# Reshaping a nanobody against a bacterial bAvd-like protein

The target was a bacterial bAvd-like domain-containing protein, possibly just one domain of it. The site lay on its helices, where exposed hydrophobic side chains mingled with charged ones. All structures and binding outcomes here came from prediction, and none was measured.

Target sequence: MKYPKIERYSLGQMTQAKILELVECVLTASSTPERSRVEILFRASALLDLVKLQIRLGYEVQALNEKYYLTLQTKLQEIGKMLGGWIKTTTKGAR

Starting nanobody sequence: DVQLVESGGGLVQPGGSLRLSCAASESVPPWLLAAWYRQGPGEQRELVAVIKLTGKALYADSVKGRFTISRDNAKNMVYLLMSNLRPEDTAVYYCNRLSKGPWGQGTQVTVSS

This is the structural model for those sequences.
Amino acid sequence: MKYPKIERYSLGQMTQAKILELVECVLTASSTPERSRVEILFRASALLDLVKLQIRLGYEVQALNEKYYLTLQTKLQEIGKMLGGWIKTTTKGAR
Amino acid sequence: DVQLVESGGGLVQPGGSLRLSCAASESVPPWLLAAWYRQGPGEQRELVAVIKLTGKALYADSVKGRFTISRDNAKNMVYLLMSNLRPEDTAVYYCNRLSKGPWGQGTQVTVSS
């Protein structure tokens, strides 16, 4: 069953907004002293979890086809690995 | 803004255990992020542990292996289980949405002989 076009558009706008928040967190972390950086990075990680869910909802409501869905989830997983590594080095360096 | 209320603090001997609780003052959906902080006498507030809605957690090195952060999303509660307590764990403990929103009054934990 397809959702109405306006509801699919609203989900897309919400997803874009959270992606922008994620980008802002990553950029802020780059300019934050290492001792204070972990909180912002963990927030970015939580935003990434939300984006992954929103992308899955987009697929389930037929706003994304399977190829685009799998491509986006793969890229989101790569970002997760980067954030995980960055959090690890940041907590180690803060010692 | 949602108020957070800490409880479960008290006086305990070294090596003892306590479980702290964090509740929202009103009915709200489970938080994306929840964290425990602590502040000892004359010290700055420091992050102790943080947990995502998914249950993944991060700990300060000083408490790793002794403290466990957890959450009960059905009750909208966040907990900190503190084990093998040491005098240096003495502090006022606060919960927060990772430095977002106002701080509560906290709950005092005192580890003393």
């Amino acid at each position: 069953m397809k959702y109405p076009k306006i509801e699919r558009y609203s989900l897309g706008q919400m997803t874009q907004a959270k992606i922008l928040e994620l980008v802002e967190c990553v950029l802020t972390a780059s300019s934050t002293p290492e001792r204070s950086r972990v909180e912002i990075l963990f927030r970015a990680s939580a935003l990434l979890d939300l984006v992954k869910l929103q992308i899955r909802l987009g697929y389930e409501v037929q706003a994304l086809n399977e190829k685009y869905y799998l491509t986006l989830q793969t890229k989101l997983q790569e970002i997760g690995k980067m954030l995980g590594g960055w959090i690890k080095t940041t907590t180690k360096g803060a010692r | 803004d949602v108020q957070l209320v800490e409880s479960g603090g008290g006086l305990v001997q070294p090596g003892g255990s306590l479980r702290l609780s964090c509740a929202a003052s009103e009915s709200v959906p489970p938080w994306l992020l929840a964290a425990w902080y602590r502040q000892g006498p004359g010290e700055q507030r420091e992050l102790v542990a943080v947990i995502k809605l998914t249950g993944k957690a991060l700990y300060a090195d000083s408490v790793k292996g002794r403290f466990t952060i957890s959450r009960d999303n059905a009750k909208n509660m966040v907990y900190l289980l503190m084990s093998n307590l040491r005098p240096e764990d003495t502090a006022v403990y606060y919960c927060n949405r990772l430095s977002k929103g106002p701080w509560g009054q906290g709950t005092q934990v005192t580890v003393s002989s």

Numbering ran sequentially along each chain, without an antibody scheme. The nanobody began across the target's Glu39, Phe42, Arg43, Ala46 and Asp49. A script made substitutions, always in the binder, and each variant was compared with the current lead, initially this starting design.

## Phenylalanine in place of Leu33, isoleucine in place of Ser99

In CDR1, Leu33 rested against the target's Phe42, Arg43 and Ala46, while Ser99 in CDR3 had no steady partner. The result was a predicted loss. No reliable pose emerged, perhaps because a rigid ring crowded the space leucine had filled.

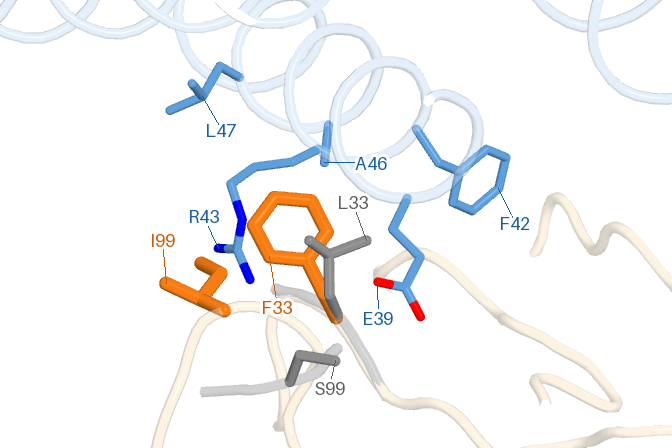
Phe33 and Ile99 overlaid on the earlier pose near target Phe42, Arg43 and Ala46, with old side chains gray, new ones orange and target residues blue. These views use one predicted model apiece and draw its polar contacts as dashes; only those that persist from model to model count as bonds in the text.

## Valine in place of Ile51, arginine in place of Leu58

Both sat in CDR2, where Ile51 grazed the target's Phe42 and Leu58 lay against Phe42, Ile87 and Thr91. This variant came out behind in the prediction. Its placement was uncertain, and arginine's charge may have suited that largely nonpolar patch poorly.

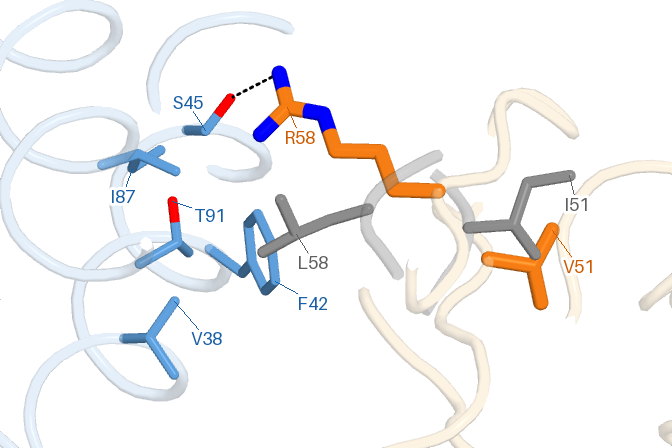
Arg58 and Val51 with target Phe42, Ile87 and Thr91.

## Phenylalanine in place of Lys56, valine in place of Leu58

Lys56 in CDR2 only brushed the target's Phe42, which Leu58 helped cover. The calculation disfavored the pair and found no dependable arrangement. Valine kept the hydrophobic character but possibly lacked the reach.

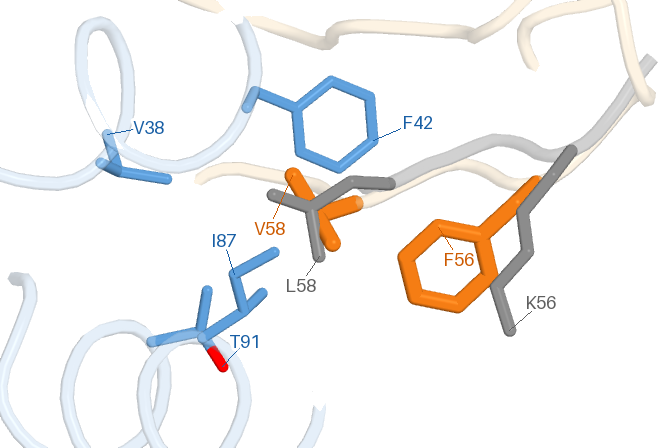
Val58 and Phe56 with target Phe42, Ile87 and Thr91.

## Phenylalanine in place of Lys52, glutamate in place of Leu58

Lys52 in CDR2 touched the target's Phe42 and Ala46, hydrogen-bonded to Ser45 and formed a salt bridge with Asp49. Leu58 also bordered Phe42. A predicted loss followed, without a settled pose. Phenylalanine's side chain could make neither polar interaction, and glutamate brought charge to a greasy surface, so either could have been responsible.

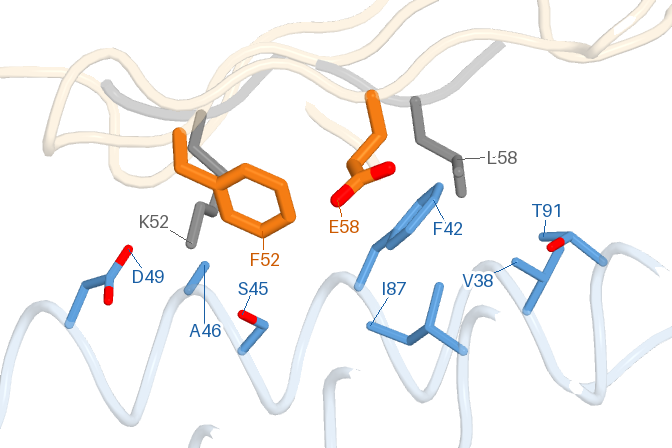
Phe52 and Glu58 with target Phe42, Ser45, Asp49 and Thr91.

## Tyrosine in place of Leu32, lysine in place of Arg97

Leu32 in CDR1 leaned on the target's Ala46, and Arg97 in CDR3 made a backbone hydrogen bond with Arg43. The variant fell behind in the prediction and could not be placed reliably. Lysine preserved backbone and charge, so tyrosine's bulk was one plausible cause.

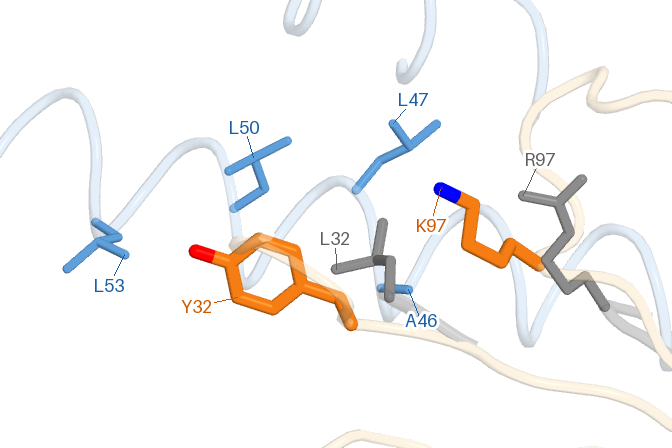
Tyr32 and Lys97 with target Ala46, Leu47 and Leu50.

## Methionine in place of Ala34, phenylalanine in place of Lys52, isoleucine in place of Ala57, glutamate in place of Leu58

Ala34 had no steady contact and Ala57 skimmed the target's Phe42. Lys52 and Leu58 both pressed on that ring, with Lys52 also bonding to Ser45 and Asp49. The calculation disfavored this set, leaving the pose unresolved. Enlarging the alanines did not rescue the Phe52 and Glu58 pairing.

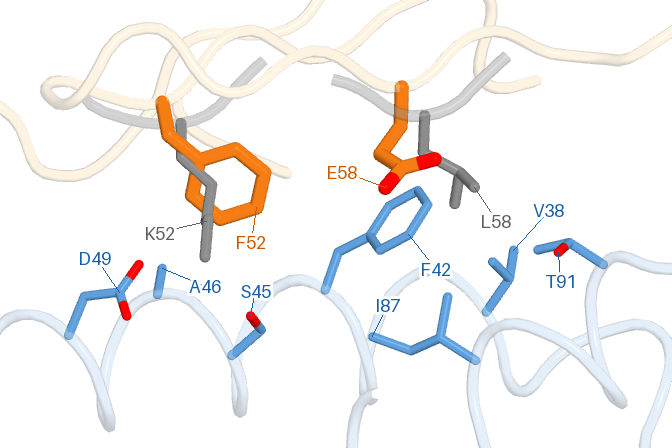
Phe52 and Glu58 with target Phe42, Ser45, Asp49 and Ile87.

## Alanine in place of Leu32, threonine in place of Ala57

Leu32 met the target's Ala46, while Ala57 in CDR2 hardly reached Phe42. This was a predicted loss, with no trustworthy complex. Trimming leucine to a methyl group may have sacrificed useful packing.

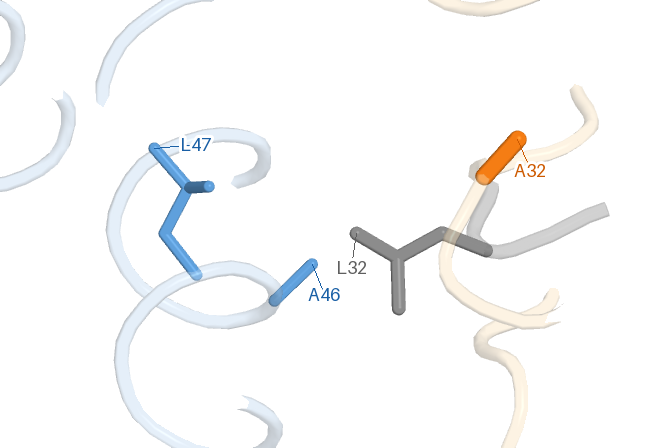
Ala32 with target Ala46 and Leu47.

## Phenylalanine in place of Leu53 and of Leu58

The binder's Leu53 in CDR2 had no steady partner, whereas Leu58 touched the target's Phe42, Ile87 and Thr91. The pair brought a large predicted gain and became the current lead.

Phe53 now lay against the target's Asp49 and Leu50, and Phe58 kept Phe42 and Thr91 while giving up Ile87. Elsewhere, the binder's framework Leu47 reached Phe42 and its Thr54 reached Asp49, though Leu33 and Lys52 slipped off Phe42. One ring probably extended the buried surface while the other gave Phe42 an aromatic partner, but their shares could not be separated.

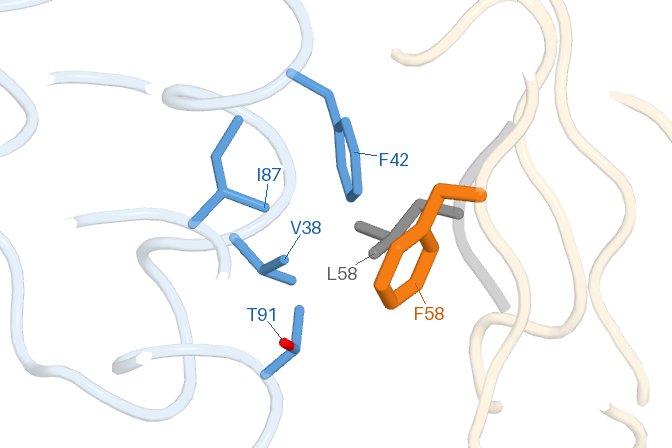
Phe58 with target Phe42, Ile87 and Thr91.

## Isoleucine in place of Leu32, leucine in place of Val50, arginine in place of Lys52, asparagine in place of Phe53

In the current lead, Leu32 touched the target's Leu50, Val50 touched Phe42, Lys52 bonded to Ser45 and Asp49, and Phe53 covered Asp49 and Leu50. The variant came out far behind in the prediction, with no firm pose. Small, polar asparagine may have left Leu50 exposed, though any of the substitutions could have contributed.

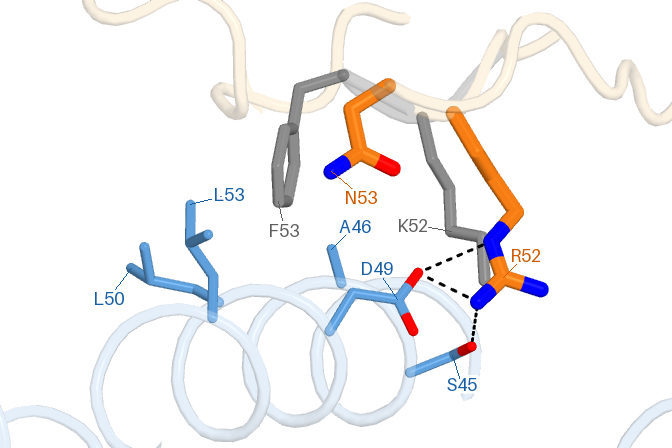
Arg52 and Asn53 with target Ser45, Asp49 and Leu50.

## Isoleucine in place of Val28, tryptophan in place of Lys52, isoleucine in place of Leu98, proline in place of Ser99

Val28 and Ser99 lacked steady contacts, and Leu98 rested on the target's Glu39. Lys52 lay along Ser45 and Ala46, with its hydrogen bond to Ser45 and salt bridge to Asp49. The calculation favored this variant, and all its substitutions were carried forward.

Trp52 spanned the target's Phe42, Ser45 and Ala46 and kept the Ser45 hydrogen bond, plausibly because indole combines a broad face with an NH donor. The binder's Lys56 took over the Asp49 salt bridge, its Lys100 paired with Glu39, and its Leu33 regained Phe42. Pro99 settled against Arg43, Ile98 stayed on Glu39, and Ile28 remained clear of the target. No single substitution could claim the credit.

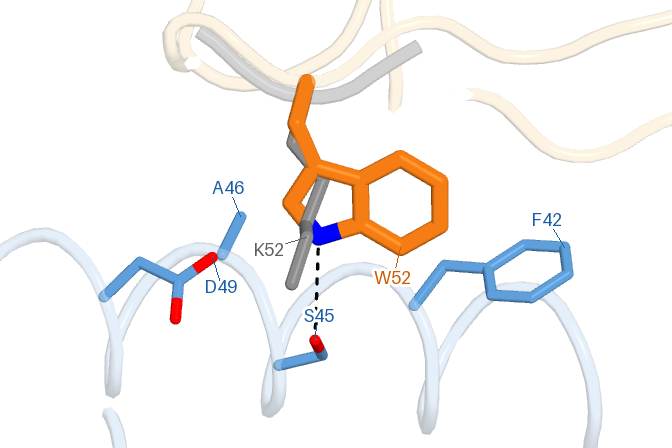
Trp52 with target Phe42, Ser45, Ala46 and Asp49.

## Serine in place of Pro29, glycine in place of Pro30

Neither CDR1 proline held a steady contact with the target. The variant came out ahead in the prediction and became the current lead. The new residues made no steady contacts either, so contacts did not explain the gain. A more flexible loop might have seated its neighbors more comfortably.

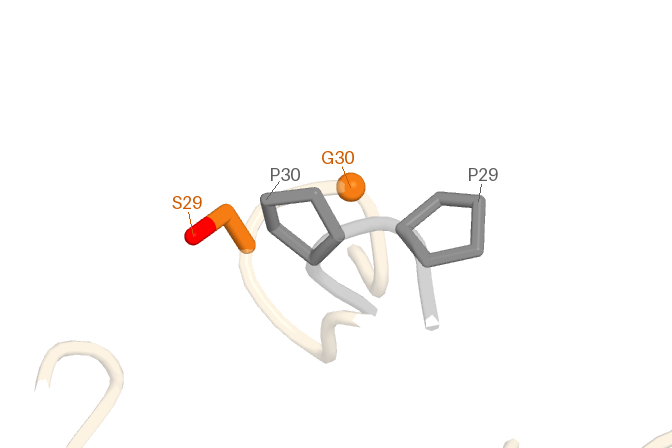
Ser29 and Gly30, with the old binder overlaid on the new pose and no target residue near enough to draw.

## Valine in place of Leu32, phenylalanine in place of Trp52

Leu32 now touched the target's Ala46 and Leu47, while Trp52 covered Phe42, Ser45 and Ala46 and hydrogen-bonded to Ser45. The predicted loss was large, and the pose became uncertain. Phenylalanine kept a ring but lacked a side-chain donor, and valine shortened the reach, so both were plausible causes.

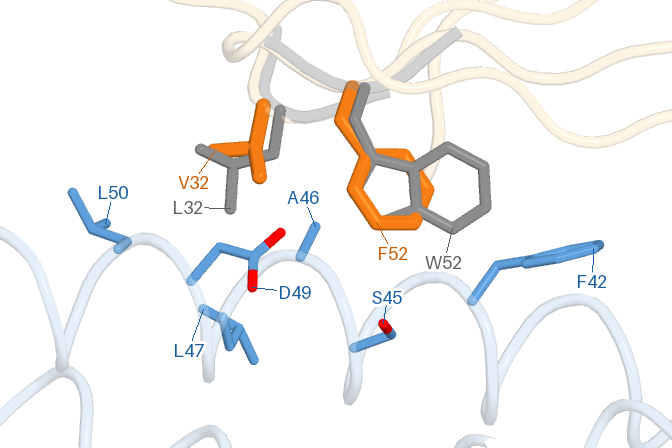
Phe52 and Val32 with target Phe42, Ser45, Ala46 and Leu47.

## Isoleucine in place of Leu33, leucine in place of Ile98

Leu33 nestled among the target's Phe42, Arg43 and Ala46, and Ile98 touched Glu39. The calculation strongly disfavored these swaps and gave no dependable pose. Earlier leads had accommodated Leu98, so suspicion fell on Ile33, which branched closer to the backbone than leucine.

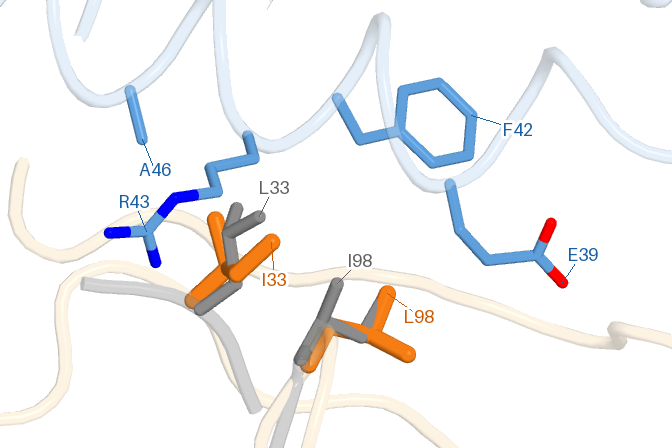
Ile33 and Leu98 with target Glu39, Phe42, Arg43 and Ala46.

## Isoleucine in place of Leu32, tyrosine in place of Leu33, glutamine in place of Val50, proline in place of Phe53

Together, the old residues covered a strip of the target from Phe42 through Ala46 to Leu50. A large predicted loss resulted, with no credible placement. Added polarity beside Phe42 and the missing ring over Leu50 may both have hurt.

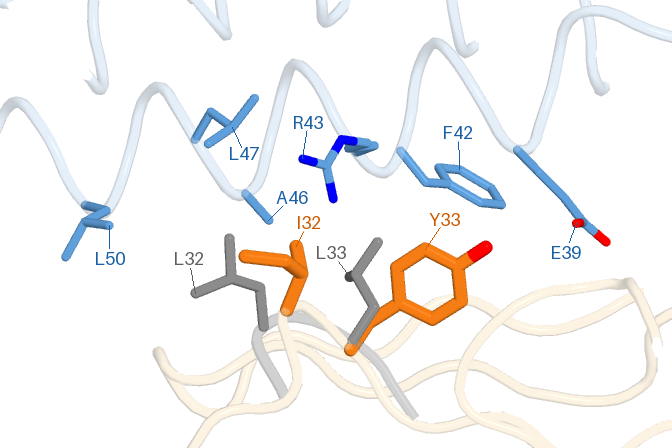
Ile32 and Tyr33 overlaid on the earlier pose near target Phe42, Ala46 and Leu47.

## Glutamine in place of Trp52, tryptophan in place of Lys56, histidine in place of Ile98, glutamine in place of Pro99

Trp52 engaged the target's Phe42, Ser45 and Ala46, Lys56 paired with Asp49, and Ile98 and Pro99 touched Glu39 and Arg43 respectively. This set came out far behind in the prediction, its pose unresolved. Glutamine could hydrogen-bond but offered less packing surface, and Trp56 could not form a salt bridge, so several interactions were probably lost together.

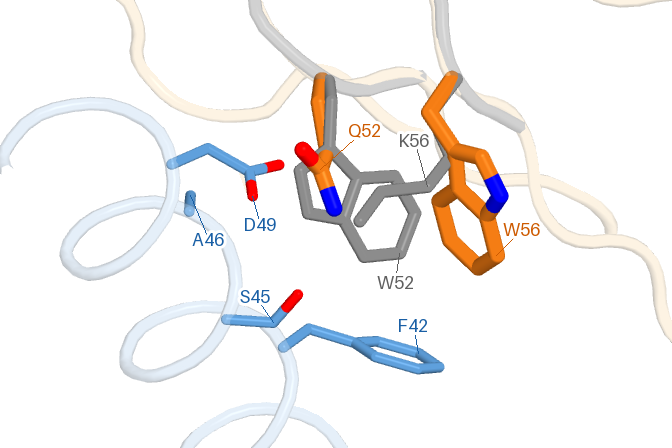
Gln52 and Trp56 overlaid on the earlier pose near target Phe42, Ser45 and Asp49.

## Phenylalanine in place of Leu33, isoleucine in place of Phe53, leucine in place of Thr54, arginine in place of Lys56

Leu33 sat against the target's Phe42, Arg43 and Ala46. Around its Asp49, Phe53 made close contact, Thr54 a glancing one and Lys56 a salt bridge. The calculation disfavored the variant by a wide margin and located it poorly. Arginine preserved the charge, so crowding at 33 or reduced coverage at 53 seemed likelier explanations.

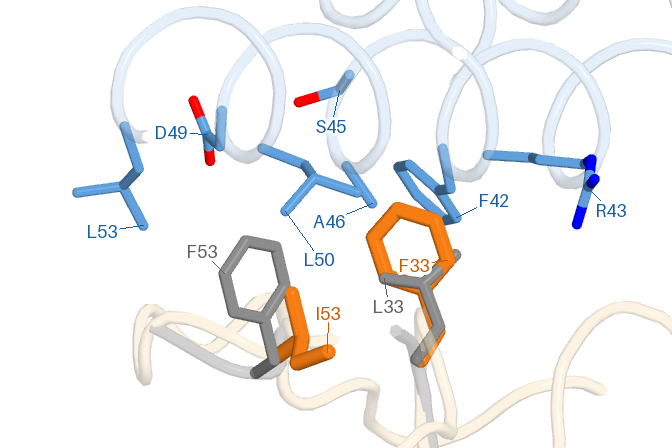
Phe33 and Ile53 overlaid on the earlier pose near target Phe42, Ala46, Asp49 and Leu50.

## Tyrosine in place of Trp52 and of Phe58

Both old rings touched the target's Phe42, with Trp52 also hydrogen-bonding to Ser45 and Phe58 reaching Thr91. The prediction came out about level, and the current lead stayed. Both tyrosines reproduced their predecessors' contacts, including the hydrogen bond. This suggested that position 52 suited a ring bearing a donor, and that 58 tolerated a hydroxyl.

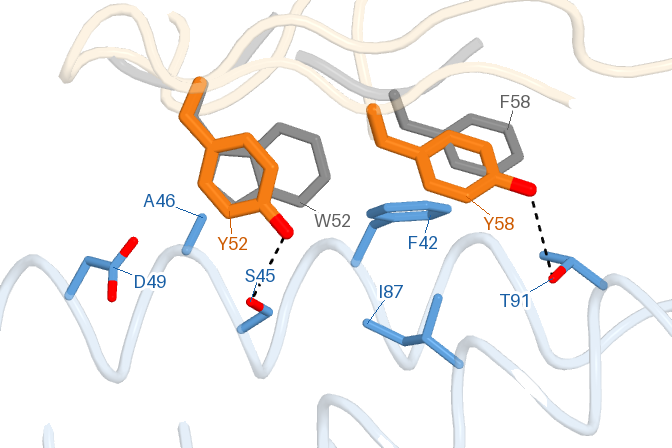
Tyr52 and Tyr58 with target Phe42, Ser45 and Thr91.

## Isoleucine in place of Val50, histidine in place of Phe58

Val50 and Phe58 shared the target's Phe42, and Phe58 extended to Thr91. The outcome was a large predicted loss. Both replacements still touched Phe42, but His58 no longer reached Thr91. Its smaller, more polar ring may have covered the patch poorly, or Ile50 may have crowded it.

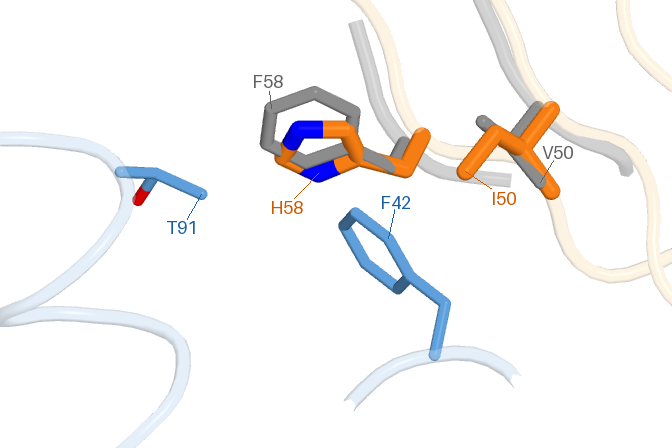
His58 and Ile50 with target Phe42 and Thr91.

## Valine in place of Leu33, phenylalanine in place of Val50, tryptophan in place of Phe58, histidine in place of Ile98

Leu33, Val50 and Phe58 surrounded the target's Phe42, while Ile98 touched Glu39. The variant finished far behind in the prediction, without a convincing pose. Shrinking one neighbor of Phe42 and enlarging two probably spoiled the fit.

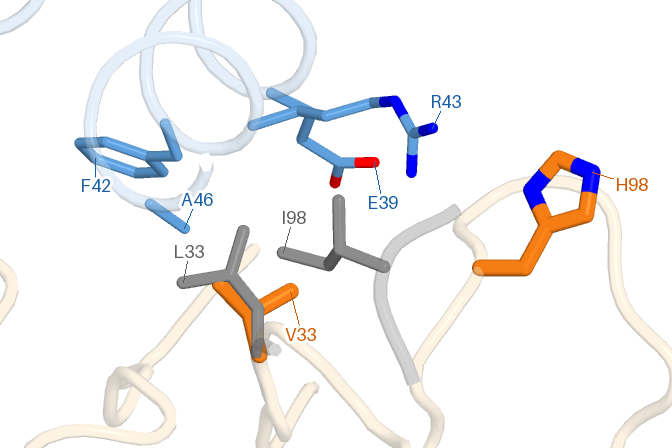
Val33 and His98 overlaid on the earlier pose near target Glu39, Phe42 and Arg43.

## The final design

The best design carried Ile28, Ser29, Gly30, Trp52, Phe53, Phe58, Ile98 and Pro99. It came out far ahead of the start in the prediction, with a confidently modelled interface.

Final sequence: DVQLVESGGGLVQPGGSLRLSCAASESISGWLLAAWYRQGPGEQRELVAVIWFTGKAFYADSVKGRFTISRDNAKNMVYLLMSNLRPEDTAVYYCNRIPKGPWGQGTQVTVSS

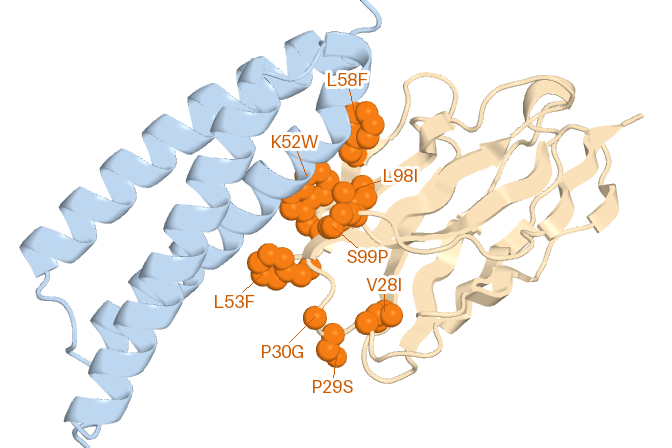
The final complex, with the target pale blue, the binder pale orange and side chains differing from the start as orange spheres.

## What the target wanted from a binder

The predictions favored enclosing the target's Phe42 with the binder's Leu33, Leu47, Val50, Trp52 and Phe58. Position 52 did best with a ring able to hydrogen-bond to the target's Ser45, either tryptophan or tyrosine. Position 58 suited phenylalanine or tyrosine reaching Thr91, and 53 suited phenylalanine over Asp49 and Leu50.

At the edges, the favored design paired its Lys56 and Lys100 with the target's Asp49 and Glu39. Its framework Tyr37 hydrogen-bonded to Glu39, while Ile98 and Pro99 rested on Glu39 and Arg43. Serine and glycine were favored over the prolines at 29 and 30.

The calculations argued against replacing the binder's Leu32, Leu33 or Val50, even conservatively, and against phenylalanine at 52 or a charged residue or histidine at 58. Because substitutions always came in groups, these were patterns across variants, with no position tested alone.